# Tuning a nanobody against a bacterial PqqD family protein

The target is a bacterial protein of the PqqD family. Its binding site combines a strand edge with neighboring helices that carry both hydrophobic and acidic side chains.

Target sequence: MEQYPLKSKDTAHRTLGEEAVVVNFQSSFFYHLNPVGTFIWEHCDGEHTVAQIAAALTAEYQVTTQEAAQDCRQFIGELVTEGLLNWRSPRES

Starting nanobody sequence: QVQLVESGGGLVQSGDSLRLSCTASGRIFSTYNMGWYRQAPGKRRELVADINTGGGTNYADSVKGRFTISRDNTKDTVYLQMNSLKPEDTAVYYCNAGHTFAYEDYWGKGTQVTVSS

Predicted starting complex, target first:
Amino acid sequence: MEQYPLKSKDTAHRTLGEEAVVVNFQSSFFYHLNPVGTFIWEHCDGEHTVAQIAAALTAEYQVTTQEAAQDCRQFIGELVTEGLLNWRSPRES
Amino acid sequence: QVQLVESGGGLVQSGDSLRLSCTASGRIFSTYNMGWYRQAPGKRRELVADINTGGGTNYADSVKGRFTISRDNTKDTVYLQMNSLKPEDTAVYYCNAGHTFAYEDYWGKGTQVTVSS
């Protein structure tokens, strides 16, 4: 089953230019994302799979290695673990 | 959020070996790219070696073949094995933790390595 990362309701975030700051309200955990991290974050809207986000990343930044896609998956997993993202529930209606 | 503590520096003679350790405290060591930098008096800080989250390594030309970086995610520790030390390796060695996607850049206070001729 393909997974769609979605910004958590427990998250505050603000993007200025190419950089986002994201904070989990419950833990106060935060990241100040660089432009590449922000690109990934902006695609975590519940409408892109992890694979689609990785593909978009390689197209935008001309990173074609397996390692770049792997790093993207790991980063999204981190954000889920830290409560900044959730996996979208399967669409039924 | 991450604190880095280096150890293992000291005074040694040319040709000797030393092993530096850098232990991280805080969240999620395994998600950081780790590196060793050094700074000699009057010189700019330079990259010595780094190791990414997947275990891929990179070395400065001046240390390639003599130094080895490794990481142990179970101990939250990165190592620098320094063999065949030369007086030119004399510097303060700093541990660095960086994130590929965020401005999470942490530095240790450094450990002195002195190689006498």

All structures and binding effects here are model predictions, and experiments might show otherwise. Nanobody numbering is sequential along the chain.

Initially, the binder's CDR3 loop lies along target residues Y31 to N34, while CDR1 meets the helix bearing target E78 and E82. Each candidate is built from the current lead, the best design so far, and compared with it. Swaps are always in the binder, and the residues they contact are the target's.

## F101->Y, Y103->L, E104->L

Q: In CDR3, F101 rests against target V36, G37, I40, D71 and F75. Y103 hydrogen-bonds to E19 and covers H32 to N34, and E104 touches Y31. Is predicted binding diminished in this variant?

A: Yes, greatly. No reliable complex emerges, so the swaps cannot be judged separately.

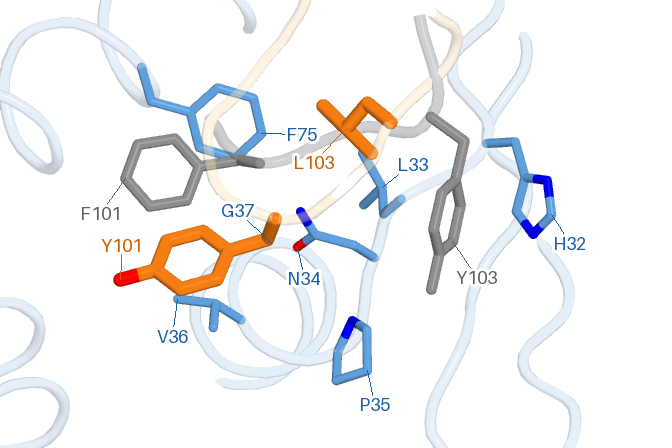
F101->Y and Y103->L are overlaid on the earlier complex near target H32, N34 and F75, with old side chains gray, new ones orange and target residues blue. Throughout, dashed lines are the polar contacts of just the one model drawn; only those that persist from model to model count as bonds in the text.

## I28->L, T31->L, N52->Q, F101->P

Q: In CDR1, I28 touches target E82 and T31 hydrogen-bonds to E78. N52 in CDR2 has no lasting partner, while F101 pairs its backbone with N34. Which way does predicted binding move?

A: Sharply downward, with no dependable placement. Proline lacks a backbone NH and could disrupt the N34 pairing, though the other swaps may contribute.

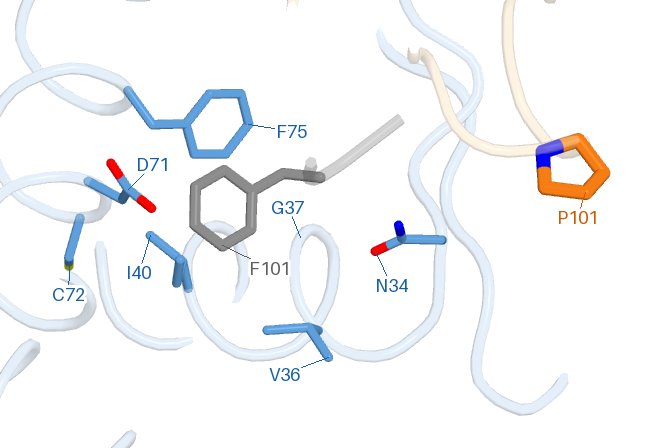
F101->P is overlaid on the earlier complex near target N34, V36 and F75.

## F101->W

Q: F101 occupies the hydrophobic patch around target V36, I40 and F75. How does tryptophan compare with the current lead?

A: It probably matches the lead's predicted binding and is not kept. W101 retains the N34 pairing and F75 contact but turns toward target Y31, L33, E78 and L79, apparently trading one surface for another.

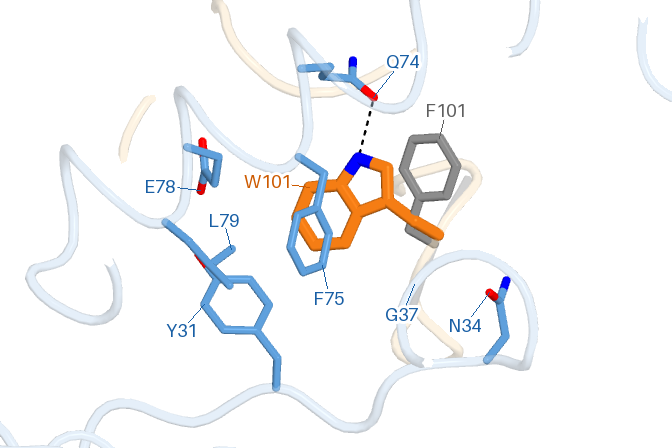
F101->W is shown with target Y31, F75, E78 and L79.

## F101->I

Q: F101 combines hydrophobic packing with a backbone bond to target N34. Is predicted binding diminished with isoleucine?

A: Yes, severely, and the complex becomes uncertain. Hydrophobicity alone seems insufficient. Isoleucine branches right beside the backbone, which may fit poorly where the chains pair.

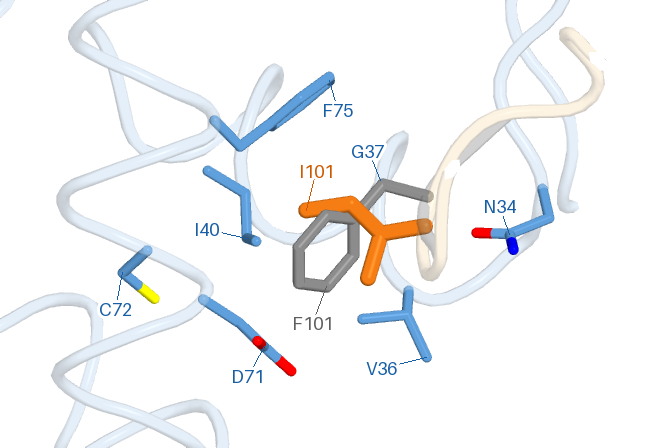
F101->I is shown with target N34, V36, I40 and F75.

## I28->L, N52->I, T53->N, A102->V

Q: I28 touches target E82, N52 is free, T53 in CDR2 grazes D71 and Q74, and A102 in CDR3 sits on Y31 and L33. Which way does predicted binding move?

A: There is no clear change, and the lead stays. N53 hydrogen-bonds to target D71 and Q74, and V102 reaches F75. However, L28 loses contact and binder H99 loses its bond to E78, perhaps canceling the gains.

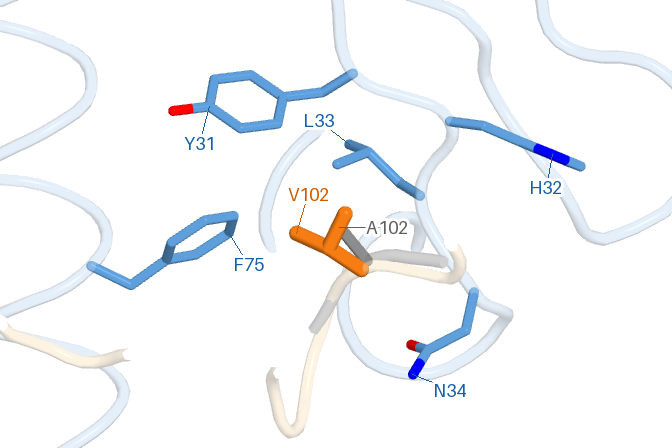
A102->V is shown with target Y31, L33 and F75.

## R27->K, T31->R, T53->S, Y103->T

Q: R27 in CDR1 forms a salt bridge with target E82, T31 bonds to E78, T53 skims D71 and Q74, and Y103 spans E19 and H32 to N34. How does this candidate compare?

A: It probably underperforms the lead in predicted binding. Its placement is unreliable, leaving the cause open.

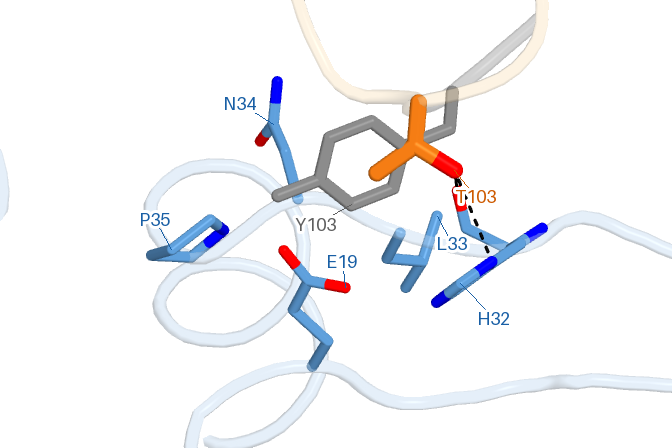
Y103->T is shown with target E19, H32 and N34.

## I28->V, T100->G, F101->L, Y103->F

Q: I28 touches target E82, T100 bonds through its backbone to N34, F101 covers the V36 patch, and Y103 bonds to E19. Is predicted binding diminished?

A: Yes, greatly, with no trustworthy complex. Glycine may loosen CDR3, and phenylalanine lacks tyrosine's hydroxyl for E19, but neither effect is isolated.

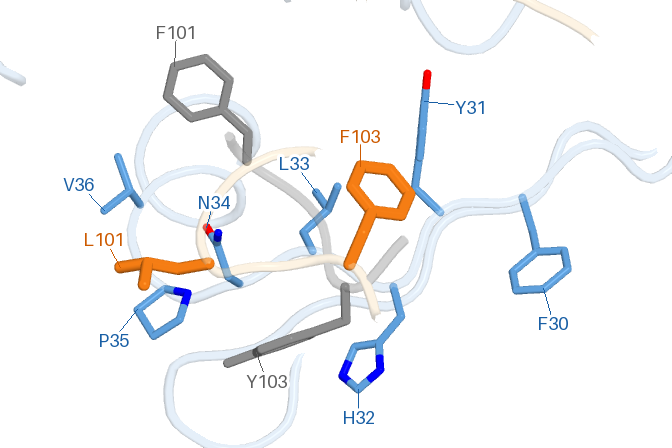
Y103->F and F101->L are overlaid on the earlier complex near target H32, N34 and V36.

## Y103->R

Q: Y103 bonds to target E19, pairs its backbone with H32 and lies across L33 and N34. Which way does arginine move predicted binding?

A: Steeply downward, and the binder finds no convincing position. Arginine could in principle pair with E19, but charge apparently cannot replace tyrosine's fit.

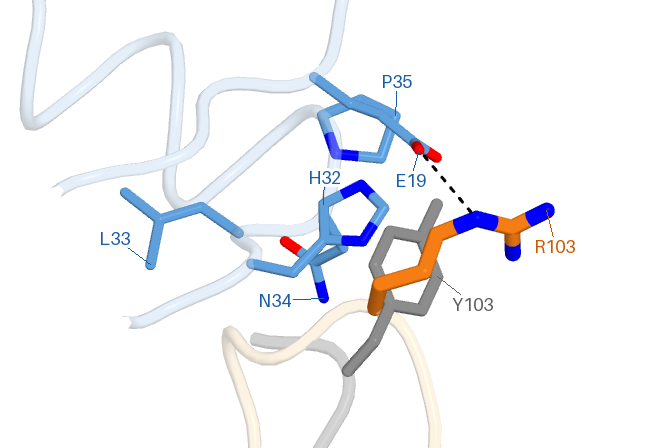
Y103->R is shown with target E19, H32 and N34.

## T31->L

Q: T31 touches and hydrogen-bonds to target E78. How does leucine alone compare?

A: It probably outperforms the lead in predicted binding and becomes the current lead. L31 loses that bond but nestles against target D71, Q74, F75 and E78, while binder S30 gains a bond to Q74. Broader nonpolar coverage of the helix likely explains the gain, which was hidden when this swap accompanied F101->P and others.

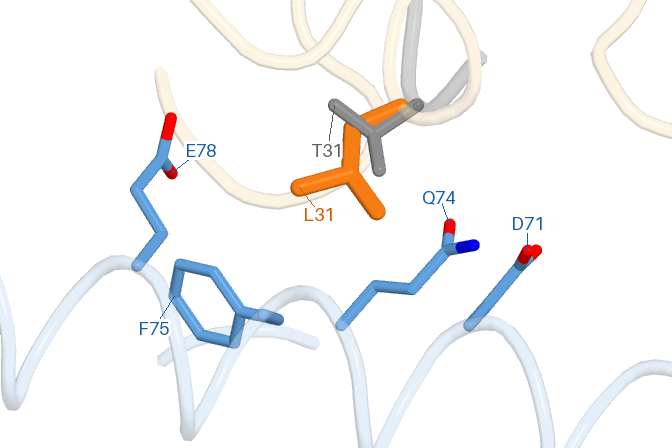
T31->L is shown with target D71, Q74, F75 and E78, the old binder overlaid on the new complex.

## I28->L

Q: I28 now rests on target E78. Is predicted binding diminished with leucine?

A: No, it is about the same, and the swap is dropped. L28 only brushes Q74 and E78, suggesting that isoleucine's contact contributes little.

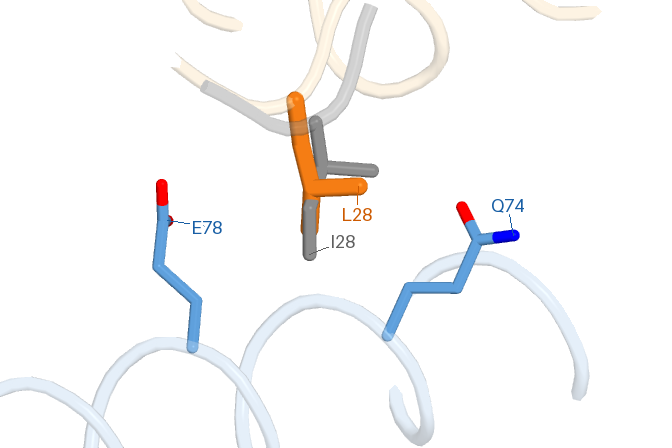
I28->L is shown with target Q74 and E78.

## I28->M, S30->T, G54->Q, Y103->G

Q: I28 touches target E78, S30 bonds to Q74, G54 in CDR2 grazes E67, and Y103 covers E19 and the strand edge. Which way does predicted binding move?

A: Downward. M28 and T30 preserve their contacts, and Q54 adds a bond to target D71. G103 keeps only the backbone pairing with H32, so the missing ring is the likeliest cost.

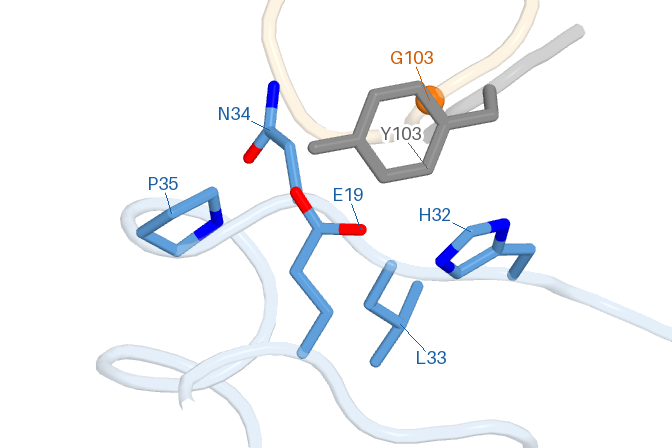
Y103->G is shown with target E19, H32 and L33.

## R27->H, F101->T, A102->G, Y103->T

Q: R27 now forms salt bridges with target E78 and E82 and contacts target F29 and Y31. Binder residues 101 to 103 line the strand edge and hydrophobic patch. How does this candidate compare?

A: Its predicted binding falls far below the lead's, without a credible complex. Shrinking three consecutive CDR3 side chains plausibly removes too much packing.

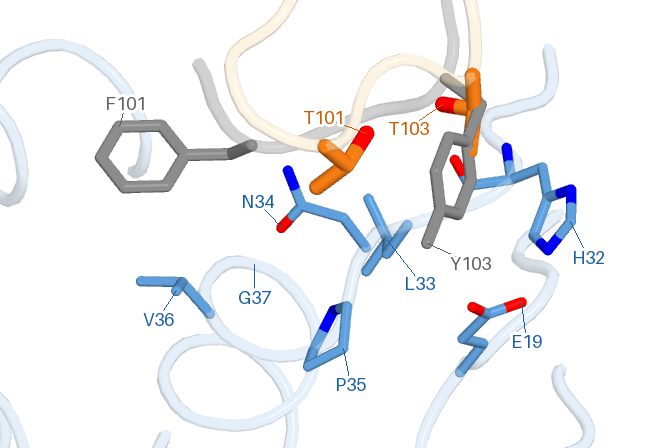
F101->T and Y103->T are overlaid on the earlier complex near target E19, N34 and V36.

## Y32->F, T53->S, T100->L, Y103->I

Q: Y32 in CDR1 skims target E78, T53 now bonds to D71, T100 to N34, and Y103 to E19. Is predicted binding diminished?

A: Yes. L100 and I103 keep their backbone bonds, and I103 still covers the strand. But the hydrogen bonds to E19 and D71 vanish, as does binder R27's bridge to E82. These polar losses may explain the decline.

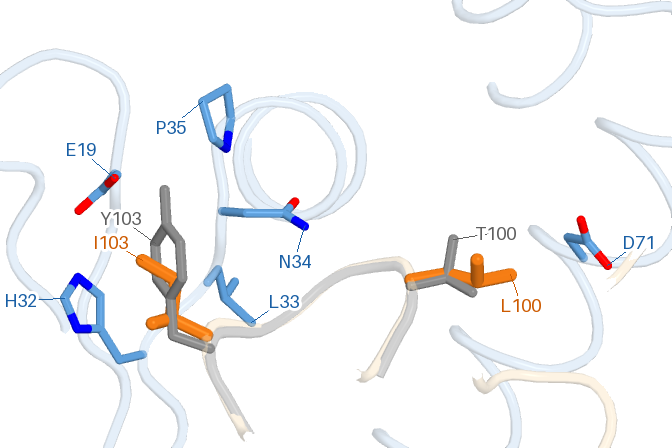
Y103->I and T100->L are shown with target E19, H32, N34 and D71.

## A102->L

Q: A102 sits against target Y31 and L33. Which way does leucine move predicted binding?

A: Neither way appreciably, so the lead stands. L102 keeps L33 and exchanges Y31 for F75. There appears to be room here, although bulk alone brings no gain.

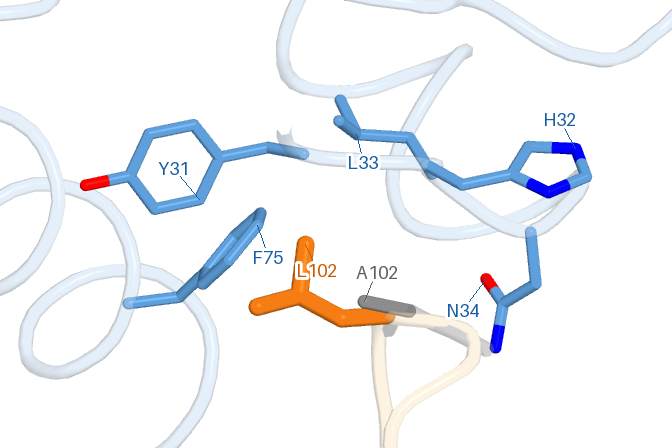
A102->L is shown with target Y31, L33 and F75.

## R27->Y, S30->T, T53->I, G54->F

Q: R27 bridges to target E78 and E82, S30 bonds to Q74, T53 bonds to D71, and G54 grazes E67. How does this candidate compare?

A: It probably trails the lead in predicted binding. T30 keeps its bond and F54 leans on E67, but Y27 disengages and I53 cannot bond to D71. Losing polar partners for this acidic helix is a plausible cause.

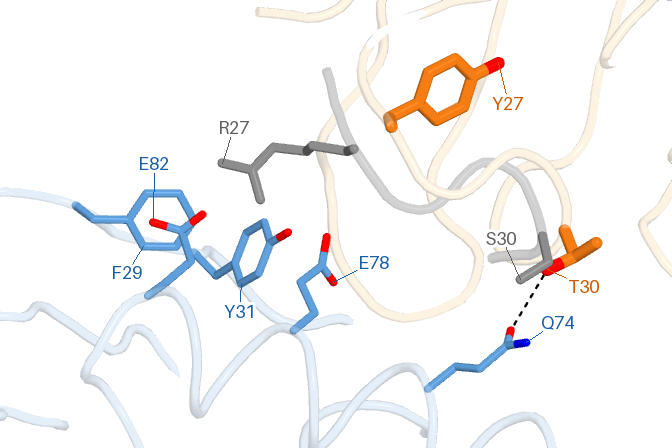
R27->Y and S30->T are shown with target Q74, E78 and E82.

## T100->K, F101->L, A102->M

Q: T100 and F101 bond through their backbones to target N34, F101 fills the hydrophobic patch, and A102 touches Y31 and L33. Is predicted binding diminished?

A: No, it is enhanced, and all three swaps enter the current lead. K100 adds salt bridges to target E67 and D71. L101 retains N34, V36, G37 and F75, and M102 retains Y31 and L33.

The new charge pairing is an appealing explanation, though it is not isolated. Leucine, which branches farther from the backbone than isoleucine, is evidently acceptable at 101 in this setting, despite appearing in an earlier losing combination.

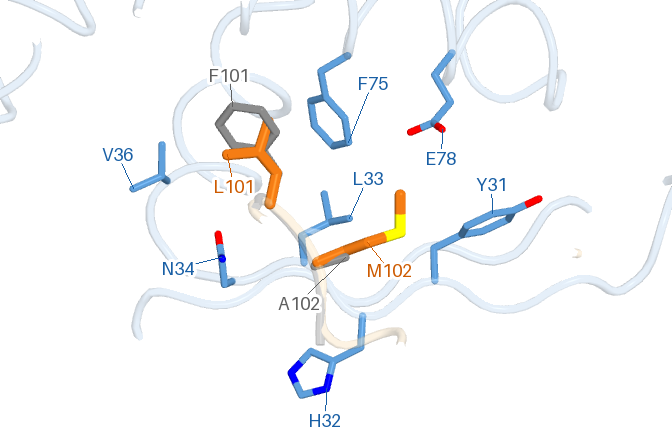
F101->L and A102->M are shown with target Y31, L33, V36 and F75.

## R27->M, I28->K, Y103->S

Q: R27 bridges to target E78 and E82, I28 touches Q74 and E78, and Y103 spans E19 and the strand. Which way does predicted binding move?

A: Downward. The binder shifts, the bridges from position 27 disappear, and binder L31 leaves target Q74 and F75. S103 still bonds to E19 and H32 but no longer covers L33 and N34, suggesting that a hydroxyl cannot substitute for the whole tyrosine.

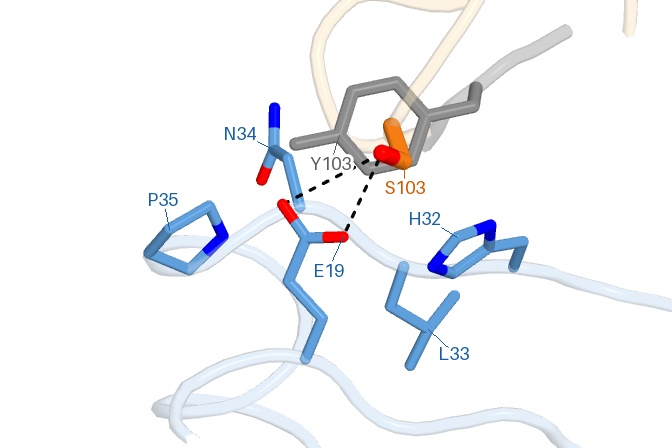
Y103->S is shown with target E19, H32, L33 and N34.

## I28->P, S30->L, Y32->L, G56->S

Q: I28 touches target Q74 and E78, S30 bonds to Q74, Y32 skims E78, and G56 in CDR2 has no steady partner. How does this candidate compare?

A: It probably surpasses the lead in predicted binding, and all four swaps carry forward. P28 keeps both contacts, L30 lies against target Q70 and Q74, and binder L31 regains a contact with D71. L32 and S56 make no lasting contact. Wider helix coverage and a stiffer CDR1 may help, but the credit is shared.

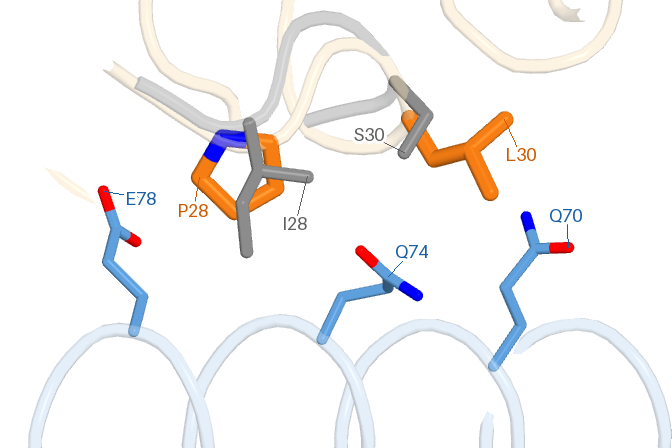
I28->P and S30->L are shown with target Q70, Q74 and E78.

## N52->T

Q: N52 in CDR2 has no steady target partner. Is predicted binding diminished with threonine?

A: No, it is essentially unchanged, and the lead stays. T52 is also out of contact, which likely explains the indifference.

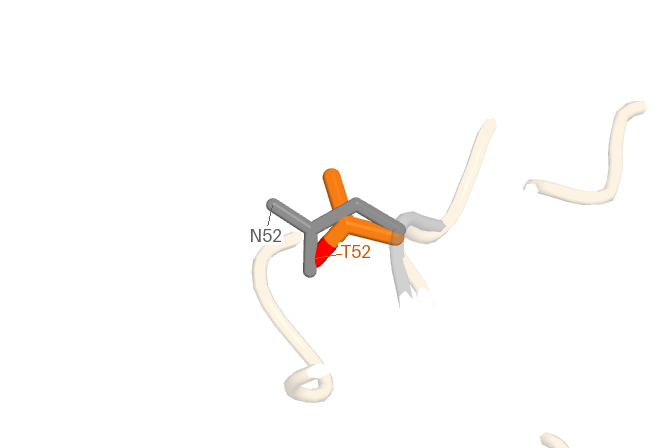
N52->T is shown with no target residue near enough to draw.

## What this target wants from a binder

The best design carries I28->P, S30->L, T31->L, Y32->L, G56->S, T100->K, F101->L and A102->M. Its modelled interface is confident, and its predicted binding is far better than the starting design's.

Final sequence: QVQLVESGGGLVQSGDSLRLSCTASGRPFLLLNMGWYRQAPGKRRELVADINTGGSTNYADSVKGRFTISRDNTKDTVYLQMNSLKPEDTAVYYCNAGHKLMYEDYWGKGTQVTVSS

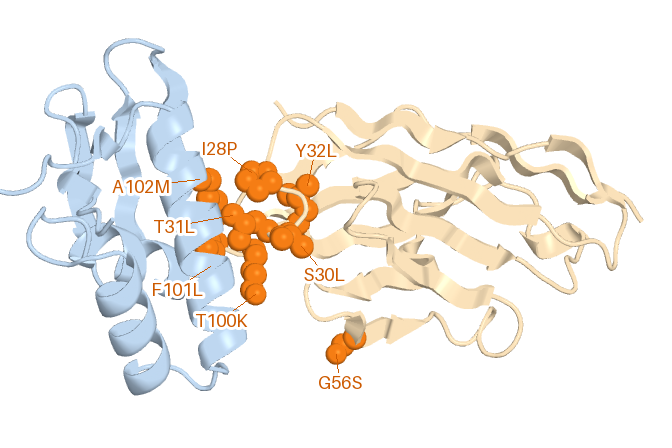
The final complex shows the target in pale blue, the binder in pale orange and side chains that differ from the start as orange spheres.

The predictions favor a CDR3 whose backbone pairs with target H32 and N34. Tyrosine at binder position 103 both covers that strand and bonds to target E19, and every candidate replacing it fares worse. Position 101 suits phenylalanine, tryptophan or, alongside K100 and M102, leucine against target F75. Position 102 accepts several nonpolar side chains.

Along the helix, they favor nonpolar coverage of target Q70, D71, Q74 and F75 by binder L30 and L31, with the clearest evidence for L31. Polar partners complete the interface: binder K100 for target E67 and D71, and binder R27 and H99 for target E78.

They argue against replacing Y103, putting isoleucine at 101 and, less certainly, putting proline, threonine or tyrosine there or giving up R27. Above all, added contacts elsewhere do not appear to make up for a weakened hold on the strand edge.